# Substitutions in a minibinder against a bacterial Smr domain-containing protein

Target, a bacterial Smr domain-containing protein: MKYKLPELDLHGIYHIEVPAKVNKFLEDNQDNLPVLIITGNSNRMITIVKETVKSKGLEMNVKSHYNLGSFVIS

Starting minibinder: SESDQEPLSDAELARLSDDRLFGAYAGSRVILSAAERYLALAERRGKAKRAARLREMVRIEREYATRLYPFYLAARERRRRRAQ

The two are predicted to dock like this:
């Protein structure tokens, strides 16, 4: 059987809204880790997400070194 | 392409550059390691439904990692030869 990780796509989301959206996503999926967060290629977005993920005590790793805008949260 | 989460076919894996094969293997290892850690936790906590989902995830990711591995090894050997 095939599976798909829960996924939050942040394309087009204002940076000010990102911490709240990430927090809610992680809280809603706390029993469904690992999950994916898609940031795109914005260093500012990646930094905001990384700080938020760290505040939840979780790890953030690039899903693929040839696609640096997608992250596994565990 | 349409899904960042779709496992690549063998034909697609055969067309990847060496750097992309290294990346695909590293990403597969990240997901598998996380799934294994959460499976152990779910089993320890008696979360039967979550453990069942994680066992299936681990099975699928191990199968994909097994398919990926010979492509990864070939890429690693090509890199080693170029470095000599």

All structures and binding effects here were computed rather than measured, and could be mistaken.

## Step 1

Engineered into the starting design, D4F, A34E and R59N were predicted to loosen binding greatly. No reliable pose emerged. Binder A34 had rested against target P34, where a charged glutamate may fit poorly, while D4 and R59 had only grazed the target.

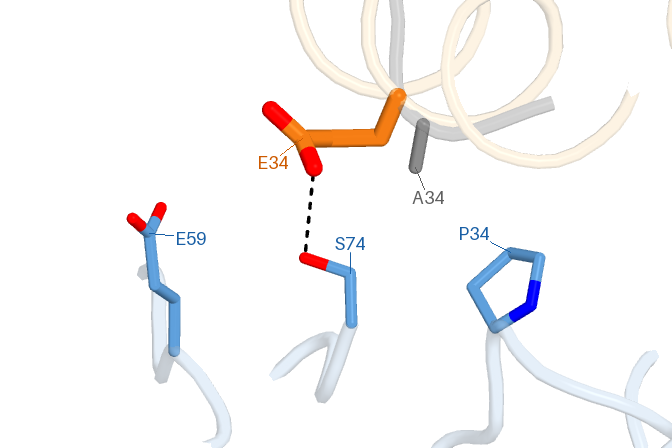
A34E near target P34, E59 and S74, with the old side chain gray, the new one orange and target residues blue. Dashes in these pictures mark polar contacts in a single prediction; the discussion ignores those that don't recur across predictions.

## Step 2

When R20Q, I31T and Y38F were introduced into the current lead, still the starting design, predicted binding declined sharply. The complex could not be placed with confidence. All three positions had packed against the target: R20 on its Y66, I31 on its V72, and Y38 on its L33 and S74. Any of them could have been responsible.

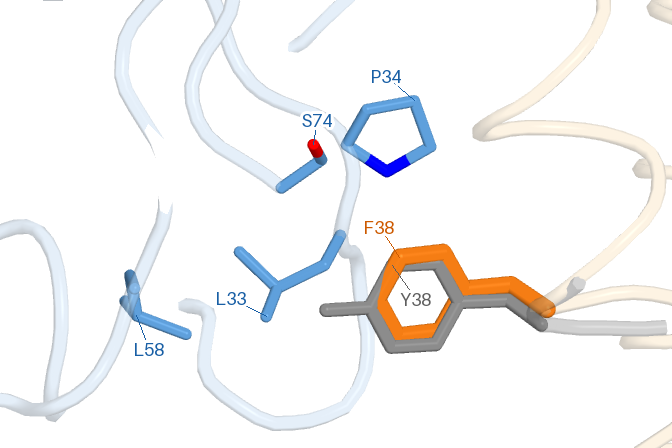
Y38F beside target L33, P34, L58 and S74.

## Step 3

Predicted affinity with Q5F, G23H and V30G was severely compromised. Binder F5 paired its backbone with target Y3 but gave up the glutamine's hydrogen bonds to target L5 and E7. Glycine at 30 lost the valine's packing on target N61 and V72, and H23 barely reached target L68.

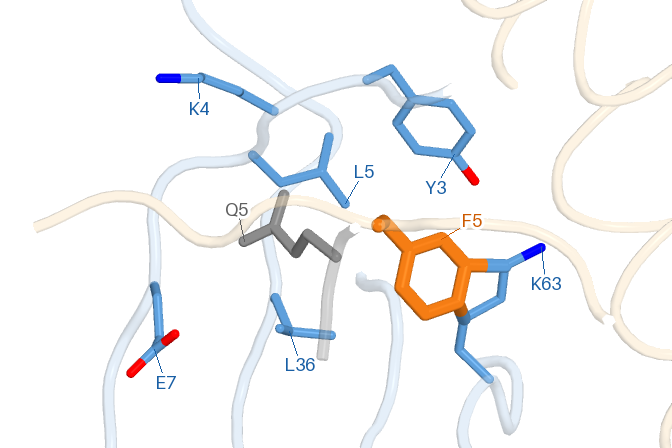
Q5F among target Y3, K4, L5, E7, L36 and K63.

## Step 4

Built into the current lead, E6A, R20E and I60K loosened modelled binding considerably. Binder A6 could not keep the salt bridge to target K2. K60, in helix 3, held target Y3 but lost K2, and neighboring binder E61 let go of Y3. Binder E20 still lay on target Y66, so the damage probably centered on the target's N-terminus.

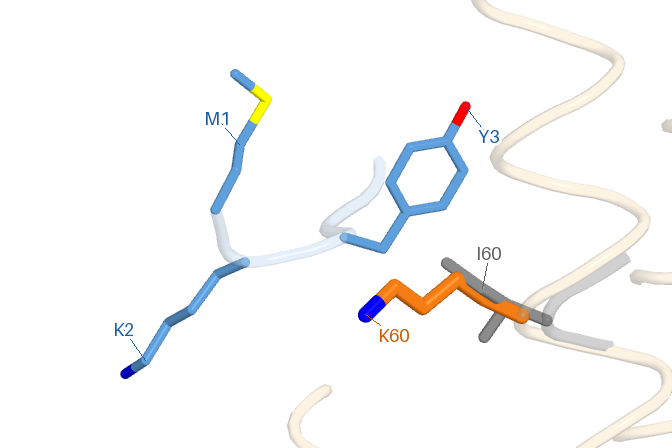
I60K beside target M1, K2 and Y3.

## Step 5

When S3A, Q5F and M57I were introduced, predicted binding improved, and this variant became the current lead. The binder's N-terminal strand now paired with the target's, backbone to backbone: S1 with target E7, A3 with target L5, and F5 with target Y3. The phenyl ring packed on target Y3, L5, L36 and K63, while I57 kept only Y3 of the methionine's partners. Strand pairing plausibly explained the gain, although Q5F had not sufficed in the company it kept in step 3.

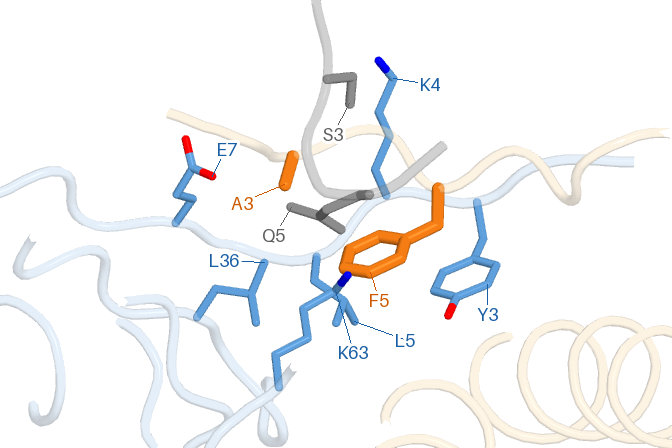
Q5F and S3A along target Y3, K4, L5 and E7, with L36 and K63.

## Step 6

Expected affinity with F5P, R20K and K47Y fell steeply. The pose shifted, and binder S1 and E2 lost their hold on the target strand. Proline has no backbone NH to donate and no aromatic ring, which probably undid the pairing. Binder K20 reached target Y66, and position 47 stayed out of contact.

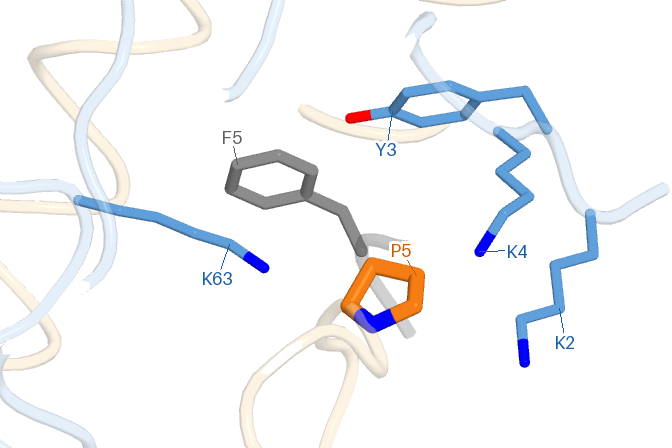
F5P near target K2, Y3, K4 and K63, with the old binder laid onto the new pose.

## Step 7

Placed in the current lead, A3D, Y38W and I60D were predicted to weaken binding drastically. The model gave no trustworthy pose. An aspartate at 3 might be repelled by target E7, tryptophan might crowd target L33, and D60 replaced a hydrophobic contact with a charge. These effects could not be separated.

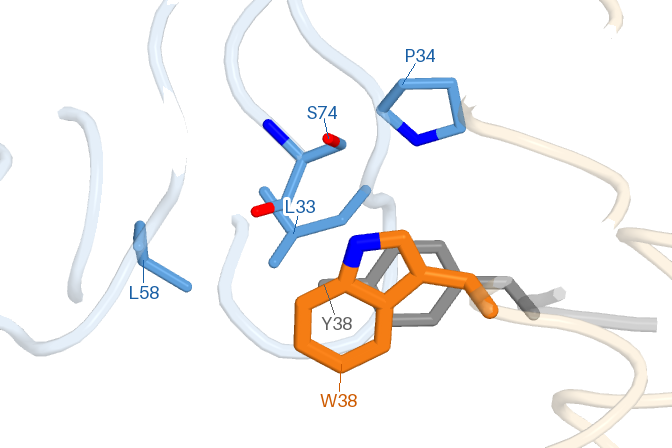
Y38W beside target L33, P34, L58 and S74.

## Step 8

When S1D and I60D were introduced, computed binding declined greatly. Binder D1 kept its backbone pairing with target E7 but lost the serine's additional hydrogen bond and brought like charges together. D60 lost target K2. Farther away, helix 2 seemed to loosen, as binder F22 left target Y66 and binder G27 lost its backbone bond to target K63.

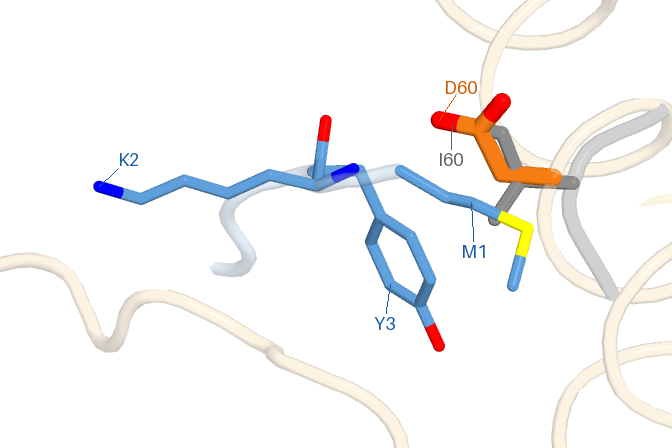
I60D beside target M1, K2 and Y3.

## Step 9

Predicted affinity with F5E, F22M and R79A was compromised. Binder E5 merely brushed target K63, and the pairing at binder S1 disappeared too, suggesting that the ring had steadied the strand. M22 and A79 both abandoned target Y66. New packing by binder R20, V30 and I31 apparently did not compensate.

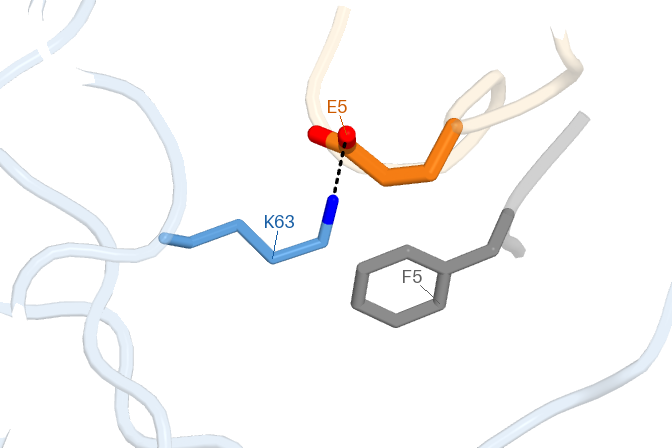
F5E near target K63, with the old binder laid onto the new pose.

## Step 10

Engineered into the current lead, D4V and A26D tightened predicted binding, and both were carried forward. Binder V4 exchanged a salt bridge with target K4 for packing on target K2 and K4, while binder E2 took over the bridge. Valine favors strands and can lie against the aliphatic stems of lysines. In helix 2, D26 packed on target S64, where alanine had made no firm contact, and I31 reached target L5. Either substitution could have supplied the gain.

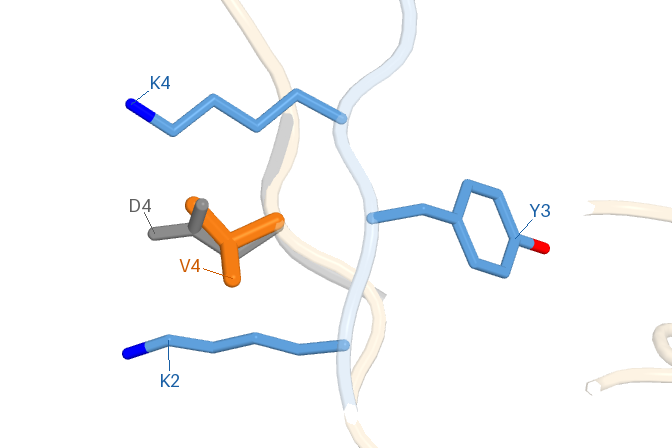
D4V against target K2, Y3 and K4.

## Step 11

When I31W, Y38F and R50N were introduced, modelled binding dropped sharply. Binder W31 left target L5 for Y3 and V72, and F38 moved from target L33 toward N61 and V72. N50 bonded to the backbone of target Q30, N32 and L33. Meanwhile binder D19 and F22 lost target Y66, so the bulky tryptophan may have displaced helix 2.

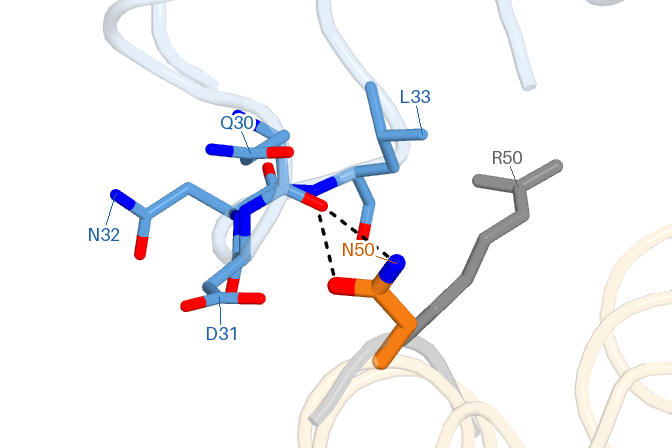
R50N near target Q30, D31, N32 and L33, with the old binder laid onto the new pose.

## Step 12

Predicted affinity with G27S, K49R and R50N was essentially unaltered, and the current lead was retained. Binder S27 packed on target K63 in place of a backbone bond, and R49 made no steady contact. N50 lost the arginine's bonds to the backbone of target D31 and L33, but binder R53 picked up L33. This tolerance suggested that I31W or Y38F had done the harm in step 11.

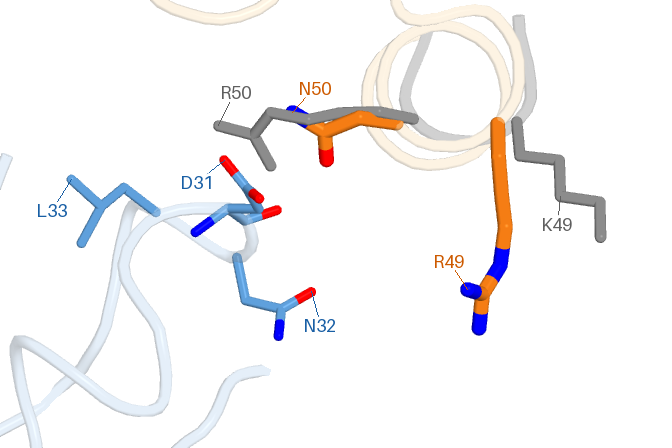
R50N and K49R near target D31, N32 and L33.

## Step 13

Built into the current lead, F5G, G27D and Y38P were predicted to loosen binding severely. Binder G5 lost both strand pairing and hydrophobic packing, and contacts thinned along the strand. P38, a likely helix breaker, kept target L33 but lost S74. Binder D27 gained a salt bridge to target K63 without rescuing the design.

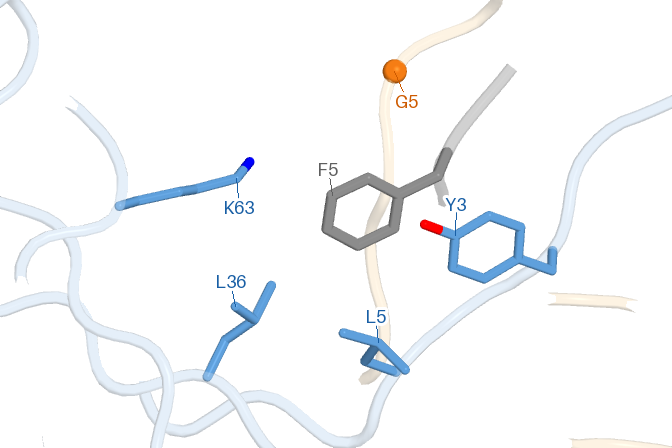
F5G near target Y3, L5, L36 and K63.

## Step 14

When E2L, I57V and R79M were introduced, expected binding declined. Binder L2 still packed on target K4 but could form no salt bridge, and M79 lost the hydrogen bond to target Y66. V57 stayed on target Y3, while binder I31 slipped off target L5. The missing polar bonds were a plausible cause.

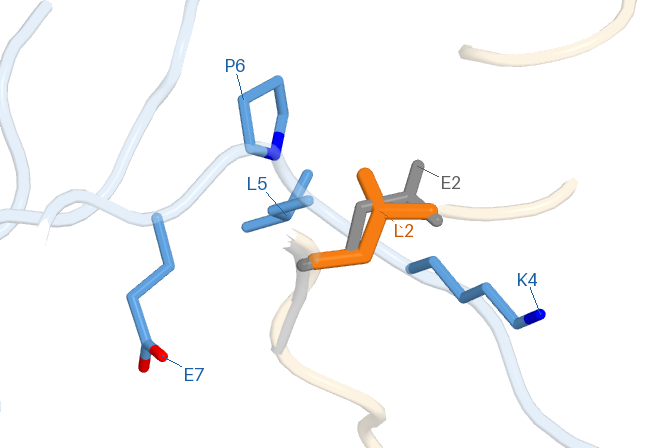
E2L beside target K4, L5, P6 and E7.

## Step 15

Computed affinity with D26M, V30M and I60F was reduced. Each larger side chain extended its reach across the target: M26 to Y66, M30 to N61, and F60 to K2. However, binder G27 lost its backbone bond to target K63, so the added bulk may have held helix 2 away.

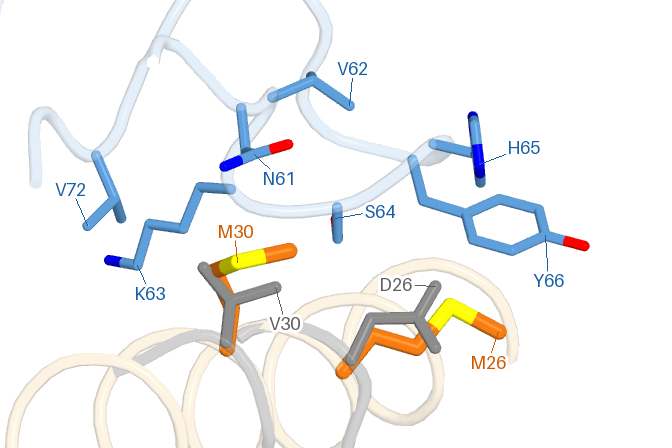
V30M and D26M along target N61 through Y66, with V72.

## Step 16

Placed in the current lead, E2L, F5V and E61K greatly weakened predicted binding. No dependable pose remained. Together they removed the glutamate bridging to target K4, the ring lying on target Y3, L5 and L36, and the glutamate bonded to Y3. The new lysine may also have been unwelcome near the target's basic N-terminus.

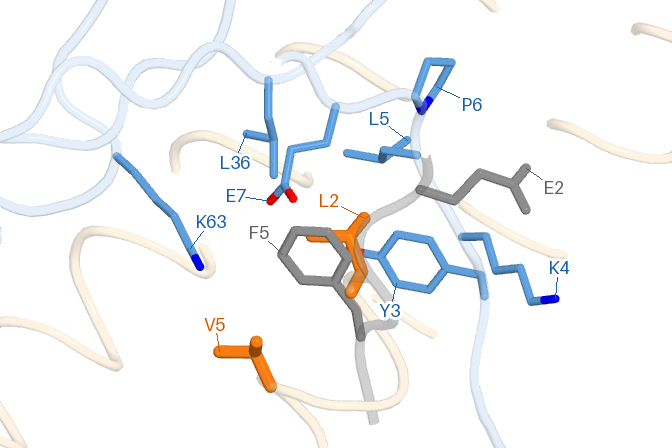
F5V and E2L near target Y3, K4, L5, E7 and L36, with the variant laid onto the earlier design's pose.

## Step 17

When A3S, I57M and I60A were introduced, predicted binding declined steeply. Binder S3 added a hydrogen bond to target E7, M57 regained target L5 and P34, and A60 still touched target M1 and Y3. Yet binder F5 lost target L5 and L36, and I31 also lost L5. The methionine may have competed for that surface, though the contacts only partly explained so large a drop.

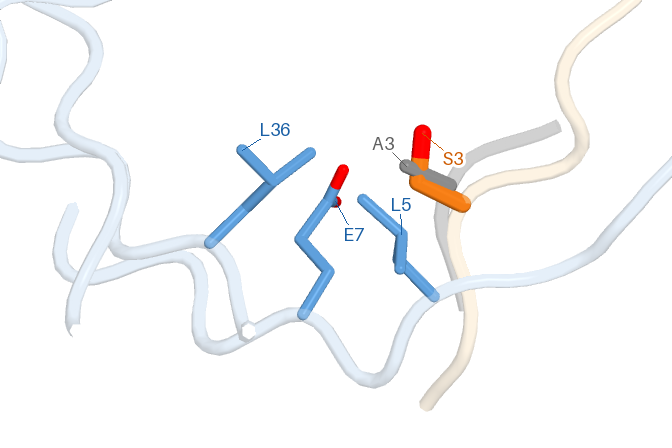
A3S beside target L5, E7 and L36.

## What the target wants from a binder

The best design came from step 10 and carried S3A, D4V, Q5F, A26D and M57I. It was predicted to bind far better than the start, with a confidently modelled interface.

Final minibinder: SEAVFEPLSDAELARLSDDRLFGAYDGSRVILSAAERYLALAERRGKAKRAARLREIVRIEREYATRLYPFYLAARERRRRRAQ

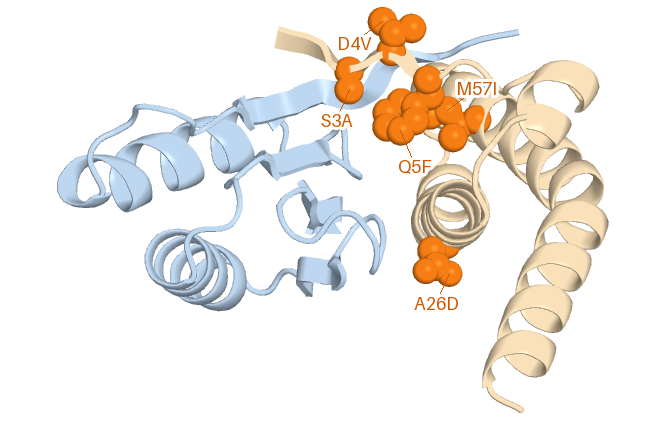
The whole final complex, with the target pale blue, the binder pale orange and side chains that differ from the start as orange spheres.

The predictions favored a binder strand paired with target Y3, L5 and E7. Its preferred pattern was serine at 1, glutamate at 2 for target K4, alanine at 3, valine at 4, and phenylalanine at 5 over target Y3, L5 and L36. Around target Y3, they favored isoleucines at binder 57 and 60 and a hydrogen-bonding glutamate at 61.

Along helix 2, the favored residues were compact ones at 26, 27 and 34, medium hydrophobics at 30 and 31, and tyrosine at 38 against target L33 and S74. Binder F22 and R79 held target Y66, while positions 49 and 50 appeared more forgiving.

Because substitutions always came in groups, these preferences remain inferences. The predictions argued against losing the ring at binder 5, putting a charge at 60, replacing Y38, or adding bulk to the middle of helix 2, even when that created new contacts.